# Designing a minibinder for an IS200-like transposase

The target is a bacterial transposase IS200-like protein.

Target sequence: MQCGATHTTPSTPHSVGPTKHITMSYTTSYYHIVIRTYRSEPTINEEYERELYAYIYGIAKNLKCQTYRIGGIADHIHMFVSLPSYLSLASFVQRVKTDSSKWLKANPHFPDFRGWGREYAGFSYSLRDKDMIVGYIMKQKEHHRKKTFAEEHRGFLTENGVSIDERYFLRDD

Starting minibinder: QPSALYLDPEGLEEMFEFILEFYAEDAKNPEELAARLSRTLSDVQPNFEVDPDDFERQYRKIMAKVQ

A model of the two together, with the target as the first chain:
């Protein structure tokens, strides 16, 4: 089984005398992440969404993250990724939002994109959850034939024990 | 002015496999799969700063998988 655990070589190996070895730690940090477009408007052109997903994959790869799946519809994306132990979830999301926003705003295939929404959601999971979450992300178009992003997001937050404050839910002002 | 993303040859191979997975559920017709994959790879190429010979090699490799 190809496990998605991030295994990184320390950047400053400890060395003593003529023999050297690399010290490693074993960590897994899997996240299901959701980011939404500004004001949740449907500004991701779905004809070219695979181009966007490939670009985000590249951002994640340069951060030494393993990306298992990216998917979504015009107003939000889901990611399932694992992060190396030295990278915070907040830093990962900030880099993804910043770099992909620049790319989207410069790409003529996405003429309506105005930015990402202010907040993100990200929850940690175990390796045994991978197939379920990847499968869910693969079916985003099907899932949203009857259910809005707002309805999905409420479920996502409540399943993960987050209380919703309606004053701030999906707000960008 | 987004930056092109550098990928080494291993990262480029992994990205092509990731892109192929977008079509795992849509591969009803090998010719259609090949056409869609080829279009997506052409669309993403400008976003990555890679050796053109490496890109061509990986392109030929992944296209051979879908015939």
């Amino acid at each position: 089984m190809q496990c998605g655990a991030t295994h990184t070589t320390p950047s400053t190996p400890h060395s003593v005398g003529p023999t050297k070895h690399i010290t490693m730690s074993y960590t897994t940090s899997y996240y299901h992440i959701v980011i939404r477009t500004y004001r949740s408007e449907p500004t991701i052109n779905e004809e070219y969404e695979r181009e966007l997903y490939a670009y985000i994959y590249g951002i994640a790869k340069n951060l030494k993250c393993q990306t298992y799946r990216i998917g979504g519809i015009a107003d939000h994306i889901h990611m399932f990724v694992s992060l190396p132990s030295y990278l915070s979830l907040a830093s990962f999301v900030q880099r993804v939002k910043t770099d992909s926003s620049k790319w989207l705003k410069a790409n003529p295939h996405f003429p309506d994109f105005r930015g990402w929404g202010r907040e993100y959601a990200g929850f940690s999971y175990s390796l045994r959850d991978k197939d379920m979450i990847v499968g869910y992300i693969m079916k985003q178009k099907e899932h949203h034939r009857k259910k809005t992003f707002a309805e999905e997001h409420r479920g996502f937050l409540t399943e993960n024990g987050v209380s919703i404050d309606e004053r701030y839910f999906l707000r960008d002002d | 002015q987004p930056s092109a993303l550098y990928l080494d040859p291993e990262g480029l191979e992994e990205m092509f496999e990731f892109i192929l997975e977008f079509y795992a559920e849509d591969a009803k017709n090998p010719e259609e799969l090949a056409a869609r994959l080829s279009r997506t790879l052409s669309d993403v190429q400008p976003n990555f700063e890679v050796d053109p010979d490496d890109f061509e090699r990986q392109y030929r490799k992944i296209m051979a998988k879908v015939q």

Every structure and outcome here is a prediction, and none has been checked by experiment.

## The two helices and the leading loop

What happens when the binder takes E to D at position 25 and L to A at position 33? E25, in helix 1, grazes target M138, while L33, in helix 2, has no steady contact. The calculation strongly disfavors the pair and finds no reliable pose. The contacts don't explain this, though L33 may support the binder's own fold.

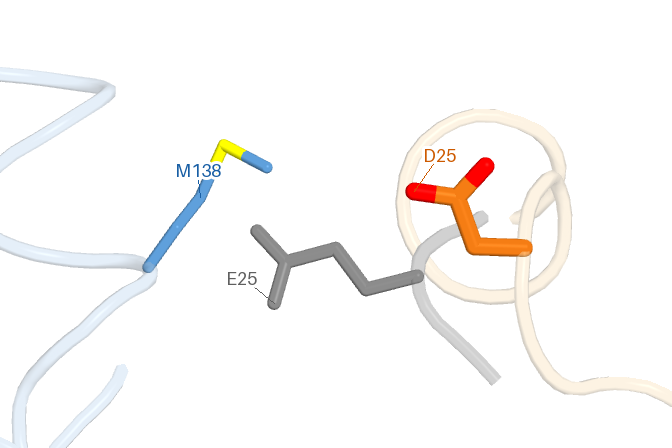
E to D at position 25 near target M138, overlaid on the earlier pose, with the old side chain gray, the new one orange and target residues blue. The close-ups each come from a single predicted structure, whose polar contacts are dashed; some don't hold up in repeat predictions, and the text doesn't count them.

How about E to G at position 14 with V to F at position 44? E14, in helix 1, forms a salt bridge with target K61, and V44, in helix 2, rests against target E51. A much weaker binder is expected, with no dependable placement. Glycine gives up the charge and can loosen a helix, while phenylalanine may be too bulky.

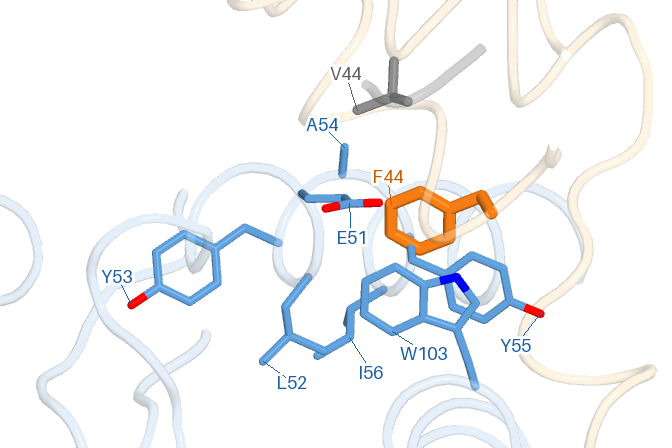
V to F at position 44, overlaid on the earlier pose near target E51, A54 and Y55.

What do P to L at position 2 and I to L at position 19 do? P2, in the leading loop, lies against target W103 and A106, and I19, in helix 1, meets target A54. The calculation has no real preference, so the starting design remains the incumbent, the best so far. Both leucines keep those contacts, and L2 also reaches target N107. Exchanging one nonpolar side chain for another seems tolerable here.

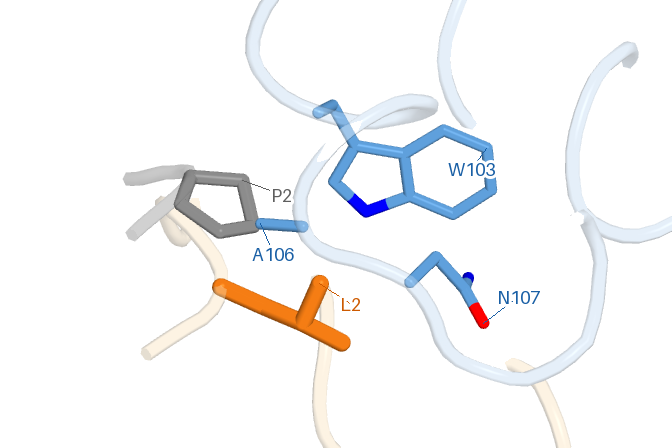
P to L at position 2 beside target W103, A106 and N107, with the old binder overlaid on the new pose.

What follows from E to A at position 14 and Y to W at position 23? E14 pairs with target K61, and Y23, in helix 1, leans on target R50. This variant is heavily disfavored, and its pose is uncertain. Alanine suits helices, so the missing charge or the larger ring is a likelier cause than lost helicity.

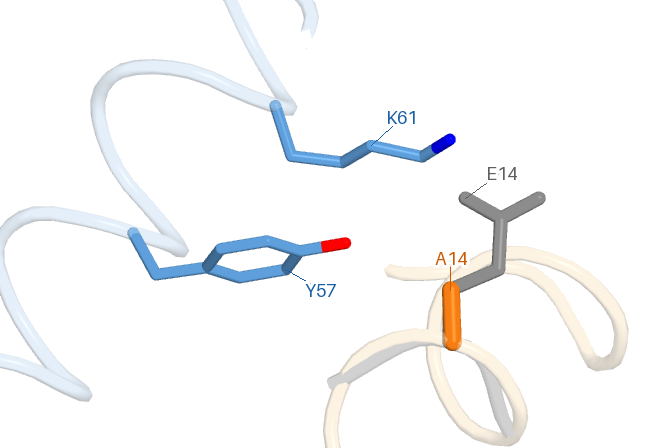
E to A at position 14, overlaid on the earlier pose near target Y57 and K61.

## Helix 1 and its neighbors

Where do L to N at position 7 and E to R at position 25 lead? L7, in the loop, packs against target K61, and E25 only brushes target M138. The prediction is a far weaker binder that has no settled pose. Asparagine may cover the lysine's hydrocarbon stem poorly, and arginine could be repelled by target R69.

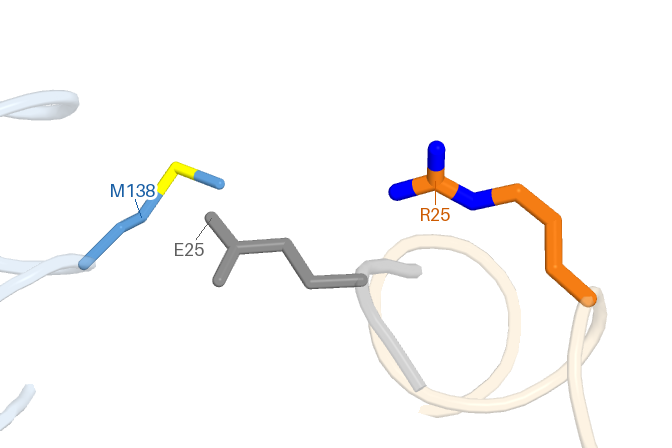
E to R at position 25, overlaid on the earlier pose near target M138.

What about M to K at position 15 and Y to F at position 23? In helix 1, M15 sits against target Y57 and Y23 against target R50. The calculation disfavors this by a wide margin and cannot place the binder reliably. Putting a charge into nonpolar packing is plausibly costly, although the lost tyrosine hydroxyl could also matter.

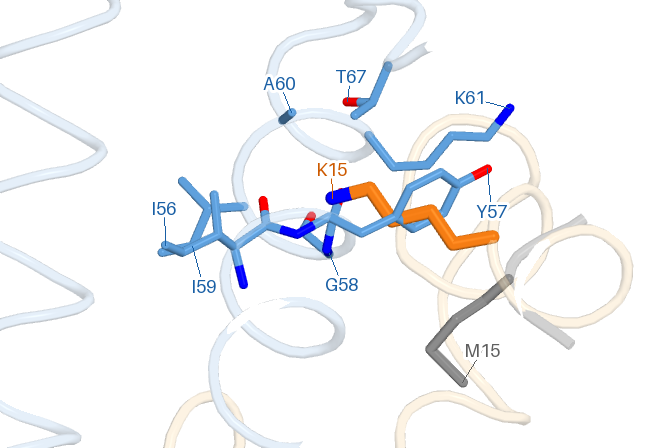
M to K at position 15, overlaid on the earlier pose near target Y57, G58 and K61.

How does the binder respond to F to Y at position 18 and R to K at position 39? F18, in helix 1, packs against target Y57, T67 and I70. R39, in helix 2, forms a salt bridge with target E47 and a hydrogen bond to target Y48. Binding is expected to be much weaker. Y18 touches target Y57 and R69 and hydrogen-bonds to the backbone of I70, but K39 merely skims target Y48. The new bond apparently cannot offset the lost packing and charge pairing.

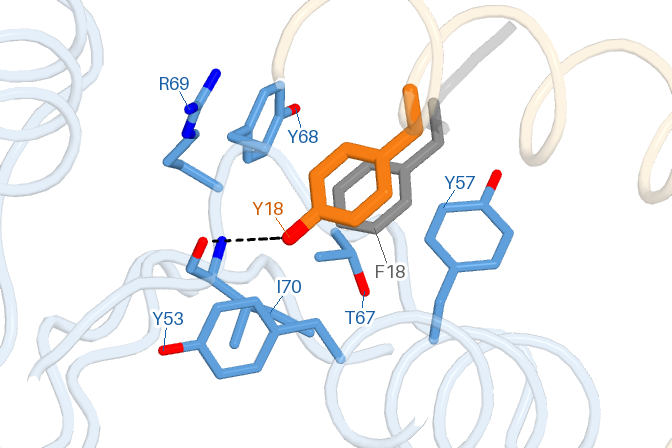
F to Y at position 18 among target Y57, T67, R69 and I70.

What comes of M to F at position 15 and E to V at position 25? M15 contacts target Y57, and E25 sits at the fringe of target M138. The pair is sharply disfavored, with no trustworthy pose. A rigid ring may not fit where methionine bends, and valine is a poor helix former.

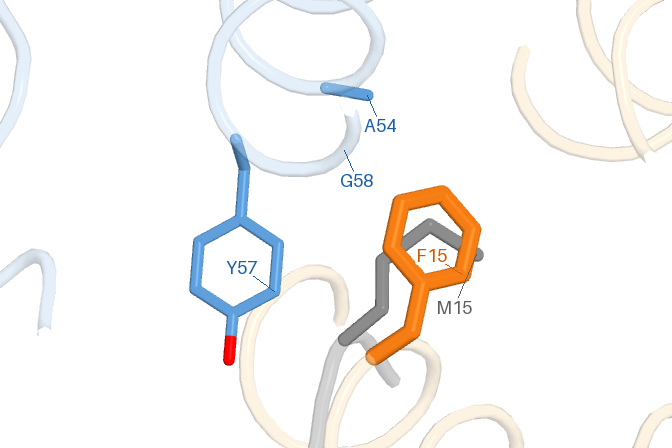
M to F at position 15 beside target A54, Y57 and G58.

## Loop position 5 and the middle of helix 1

What happens with L to K at position 5 and L to G at position 7? L5 lies across target Y55, G58 and I59, and L7 meets target K61. A far weaker binder is expected, and no clear pose emerges. Removing both leucines probably strips the loop of its hydrophobic anchors.

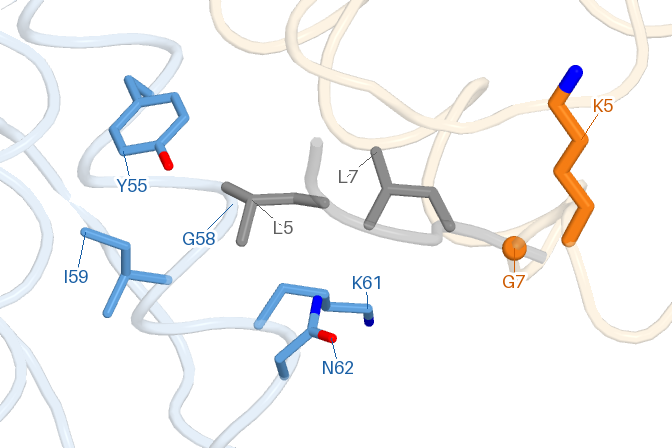
L to K at position 5 and L to G at position 7, overlaid on the earlier pose near target Y55, G58, I59 and K61.

And I to L at position 19 with F to L at position 22? I19 touches target A54, while F22, one helical turn along, packs against target R50 and Y53. The calculation favors this design, which becomes the incumbent and carries both edits forward. The leucines retain the old contacts, and L22 adds target R69. Binder F18 trades target T67 for Y53, and binder E25 gains a salt bridge to R69 as binder E21 loses its backbone hydrogen bond there. Smaller, more flexible packing at 22 may let the helix settle better, though neither edit is tested alone.

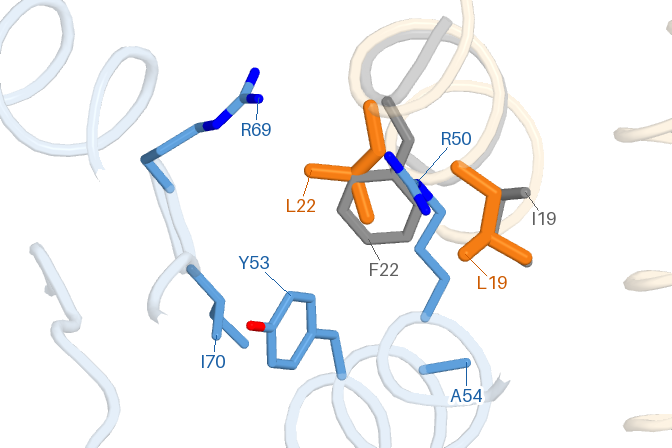
F to L at position 22 and I to L at position 19, facing target R50, Y53, A54 and R69.

What do L to E at position 5 and F to A at position 18 bring? L5 covers target Y55, G58 and I59, and F18 now meets target Y53, Y57 and I70. Expected binding falls far below the incumbent's, and the placement is unreliable. Charging one nonpolar contact while hollowing out another likely removes too much packing.

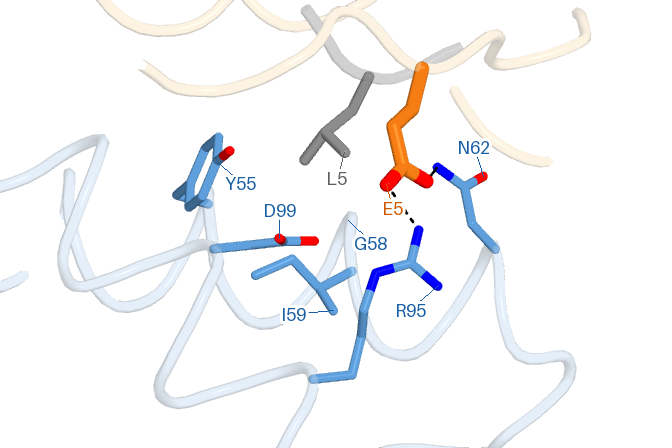
L to E at position 5 near target Y55, G58, I59 and D99.

How do L to Q at position 5 and E to K at position 14 fare? L5 holds the patch around target G58, and E14 pairs with target K61. The calculation strongly disfavors them. The pose shifts, Q5 has no steady contact, and K14 just grazes target Y57 and Q66. Binder P2 and S3 lose their contacts too. A polar anchor and a reversed charge near target K61 could each unseat this end of the binder.

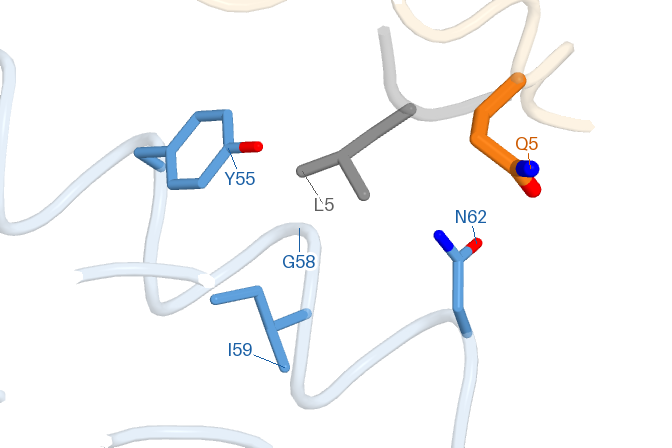
L to Q at position 5 near target Y55, G58, I59 and N62.

What about L to A at position 5 with R to P at position 36? L5 reaches target Y55, G58 and I59, while R36, in helix 2, sits near the like charge of target R50. This is expected to be a much weaker binder. A5 no longer reaches target I59, and the loop rearranges, with binder A4 gaining contacts as P2 and S3 lose theirs. P36 removes the charge conflict but makes no steady contact, and proline probably distorts the helix.

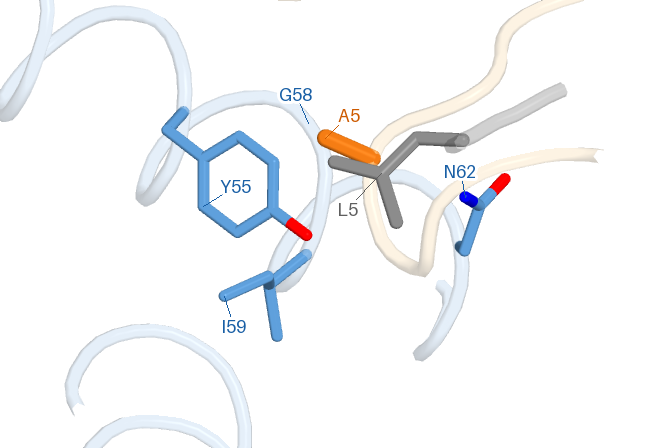
L to A at position 5 beside target Y55, G58, I59 and N62.

What results from F to S at position 18 and L to E at position 22? F18 packs against target Y53, Y57 and I70, and L22 against target R50, Y53 and R69. The variant is heavily disfavored and lacks a credible pose. Glutamate could pair with the arginines, but this face of helix 1 seems to need nonpolar bulk more.

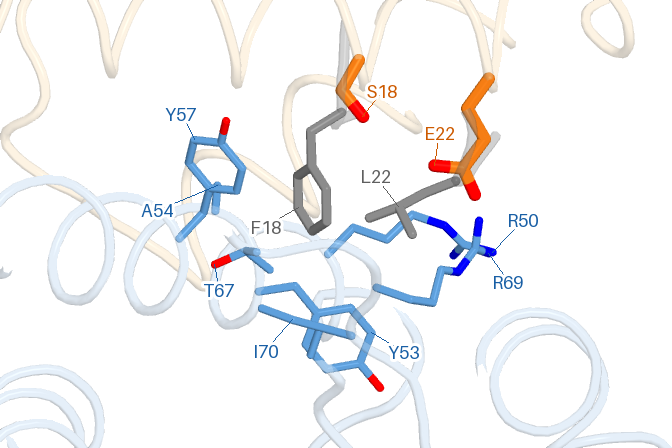
F to S at position 18 and L to E at position 22, overlaid on the earlier pose near target R50, Y53, Y57 and R69.

## The loop, position 18 and helix 2

What if L to A at position 5 comes with D to E at position 43? L5 spans target Y55, G58 and I59, and D43, in helix 2, lies against target E51, another acid. The prediction is a weaker binder. E43 keeps touching target E51 and hydrogen-bonds to target N107, but A5 again misses target I59, and binder P2 comes off target W103 and A106. Seeing this with both A5 variants suggests that the leucine positions the loop.

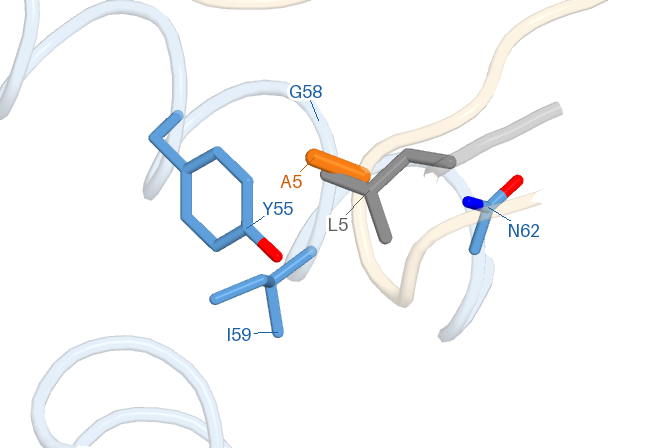
L to A at position 5, shown with target Y55, G58, I59 and N62.

How about F to W at position 18 and E to I at position 25? F18 contacts target Y53, Y57 and I70, while E25 forms a salt bridge with target R69 and touches target M138. The calculation disfavors this by a large margin. W18 keeps the ring's contacts and adds target T67, but I25 loses the bridge and hardly meets M138. Binder Y6 also loses its backbone hydrogen bond to target N62, so the larger ring may be displacing the binder.

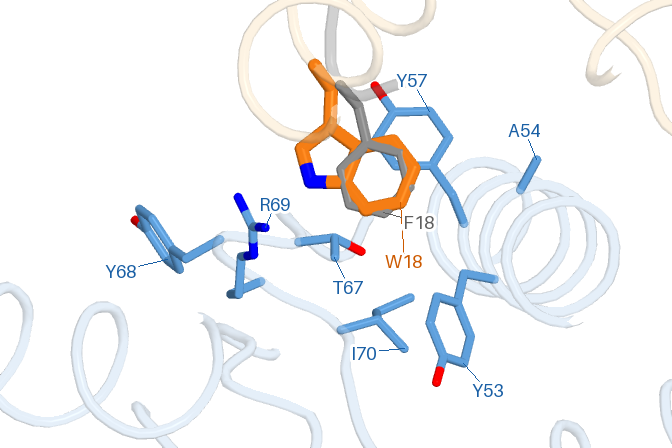
F to W at position 18 among target Y53, Y57, T67 and I70.

What follows from F to L at position 18 and E to D at position 25? Again, F18 meets target Y53, Y57 and I70, and E25 engages target R69 and M138. A stronger binder is expected, and it becomes the incumbent with both edits kept. L18 packs only against target Y57, D25 barely reaches its partners, and binder R39 loses its bridge to target E47. However, binder G11 and E14 now hydrogen-bond to Y57, with E14 also packing against it. A smaller residue at 18 may let helix 1 close on that tyrosine, though the edits cannot be credited separately. D25 also appeared in the first trial, which hints that the alanine at 33 caused that loss.

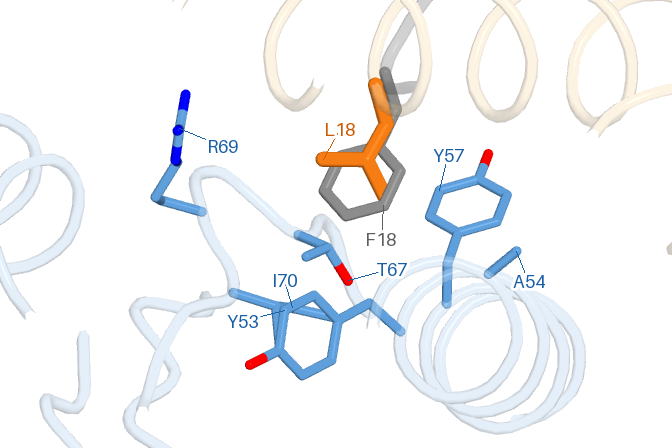
F to L at position 18 near target Y53, Y57, R69 and I70.

What do P to L at position 2 and L to M at position 5 do? P2 touches target W103 and A106, and L5 covers target Y55, G58 and I59. The calculation disfavors the pair. M5 keeps the leucine's partners, but L2 retains only W103, and binder S3 loses its backbone hydrogen bond to target Y55. Since L2 was tolerated earlier, methionine may be the poorer fit, although the surrounding design has changed.

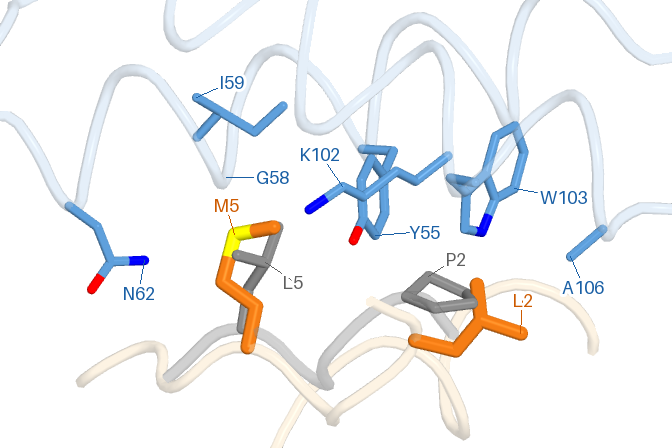
L to M at position 5 and P to L at position 2, near target Y55, I59, W103 and A106.

What happens with Y to P at position 6 and D to A at position 43? The backbone of loop residue Y6 hydrogen-bonds to target N62, and D43 sits near the like charge of target E51. Much weaker binding is expected. A43 packs against E51 without repulsion, but P6 scarcely touches N62, and binder G11 loses its bond to target Y57. Proline has no backbone NH and restricts the loop, which may outweigh any relief at 43.

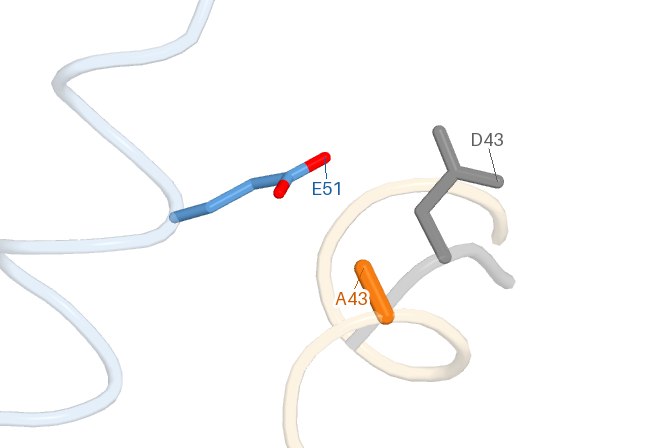
D to A at position 43 beside target E51.

## What the target wants

The best design carries F to L at positions 18 and 22, I to L at position 19 and E to D at position 25. It has a confidently modelled interface and is expected to be a much stronger binder than the start.

Final sequence: QPSALYLDPEGLEEMFELLLELYADDAKNPEELAARLSRTLSDVQPNFEVDPDDFERQYRKIMAKVQ

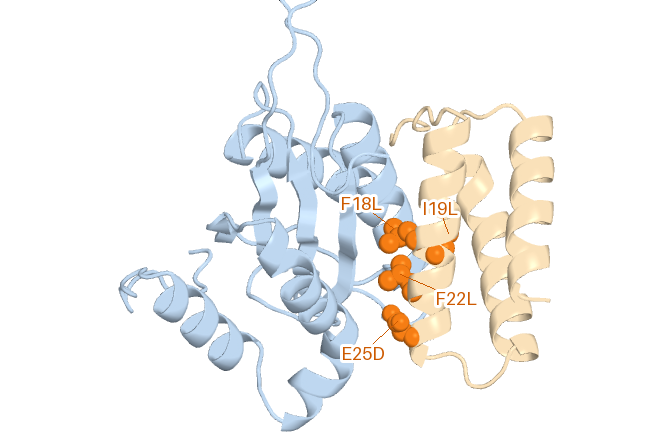
The final complex, with the target pale blue, the binder pale orange and side chains that differ from the start as orange spheres.

The predictions favor medium-sized nonpolar side chains along helix 1: M15, L18, L19 and L22, facing target R50, Y53, A54 and Y57. They also favor an acid at 14 to pair with target K61. In the loop, they favor leucine at 5 over target Y55, G58 and I59, leucine at 7 against target K61, and a backbone at 6 that can bond to target N62. Binder Y23 and D26 add contacts to target R50, while V44 meets target E51 and N47 meets target Y55 and W103.

Variants with polar or tiny residues at these nonpolar anchors, larger rings at 15 or 18, or proline at 6 or 36 are disfavored. Because every edit comes paired with another, these preferences are inferences. Overall, the predictions favor side chains that fit together well over ones that simply touch more of the target.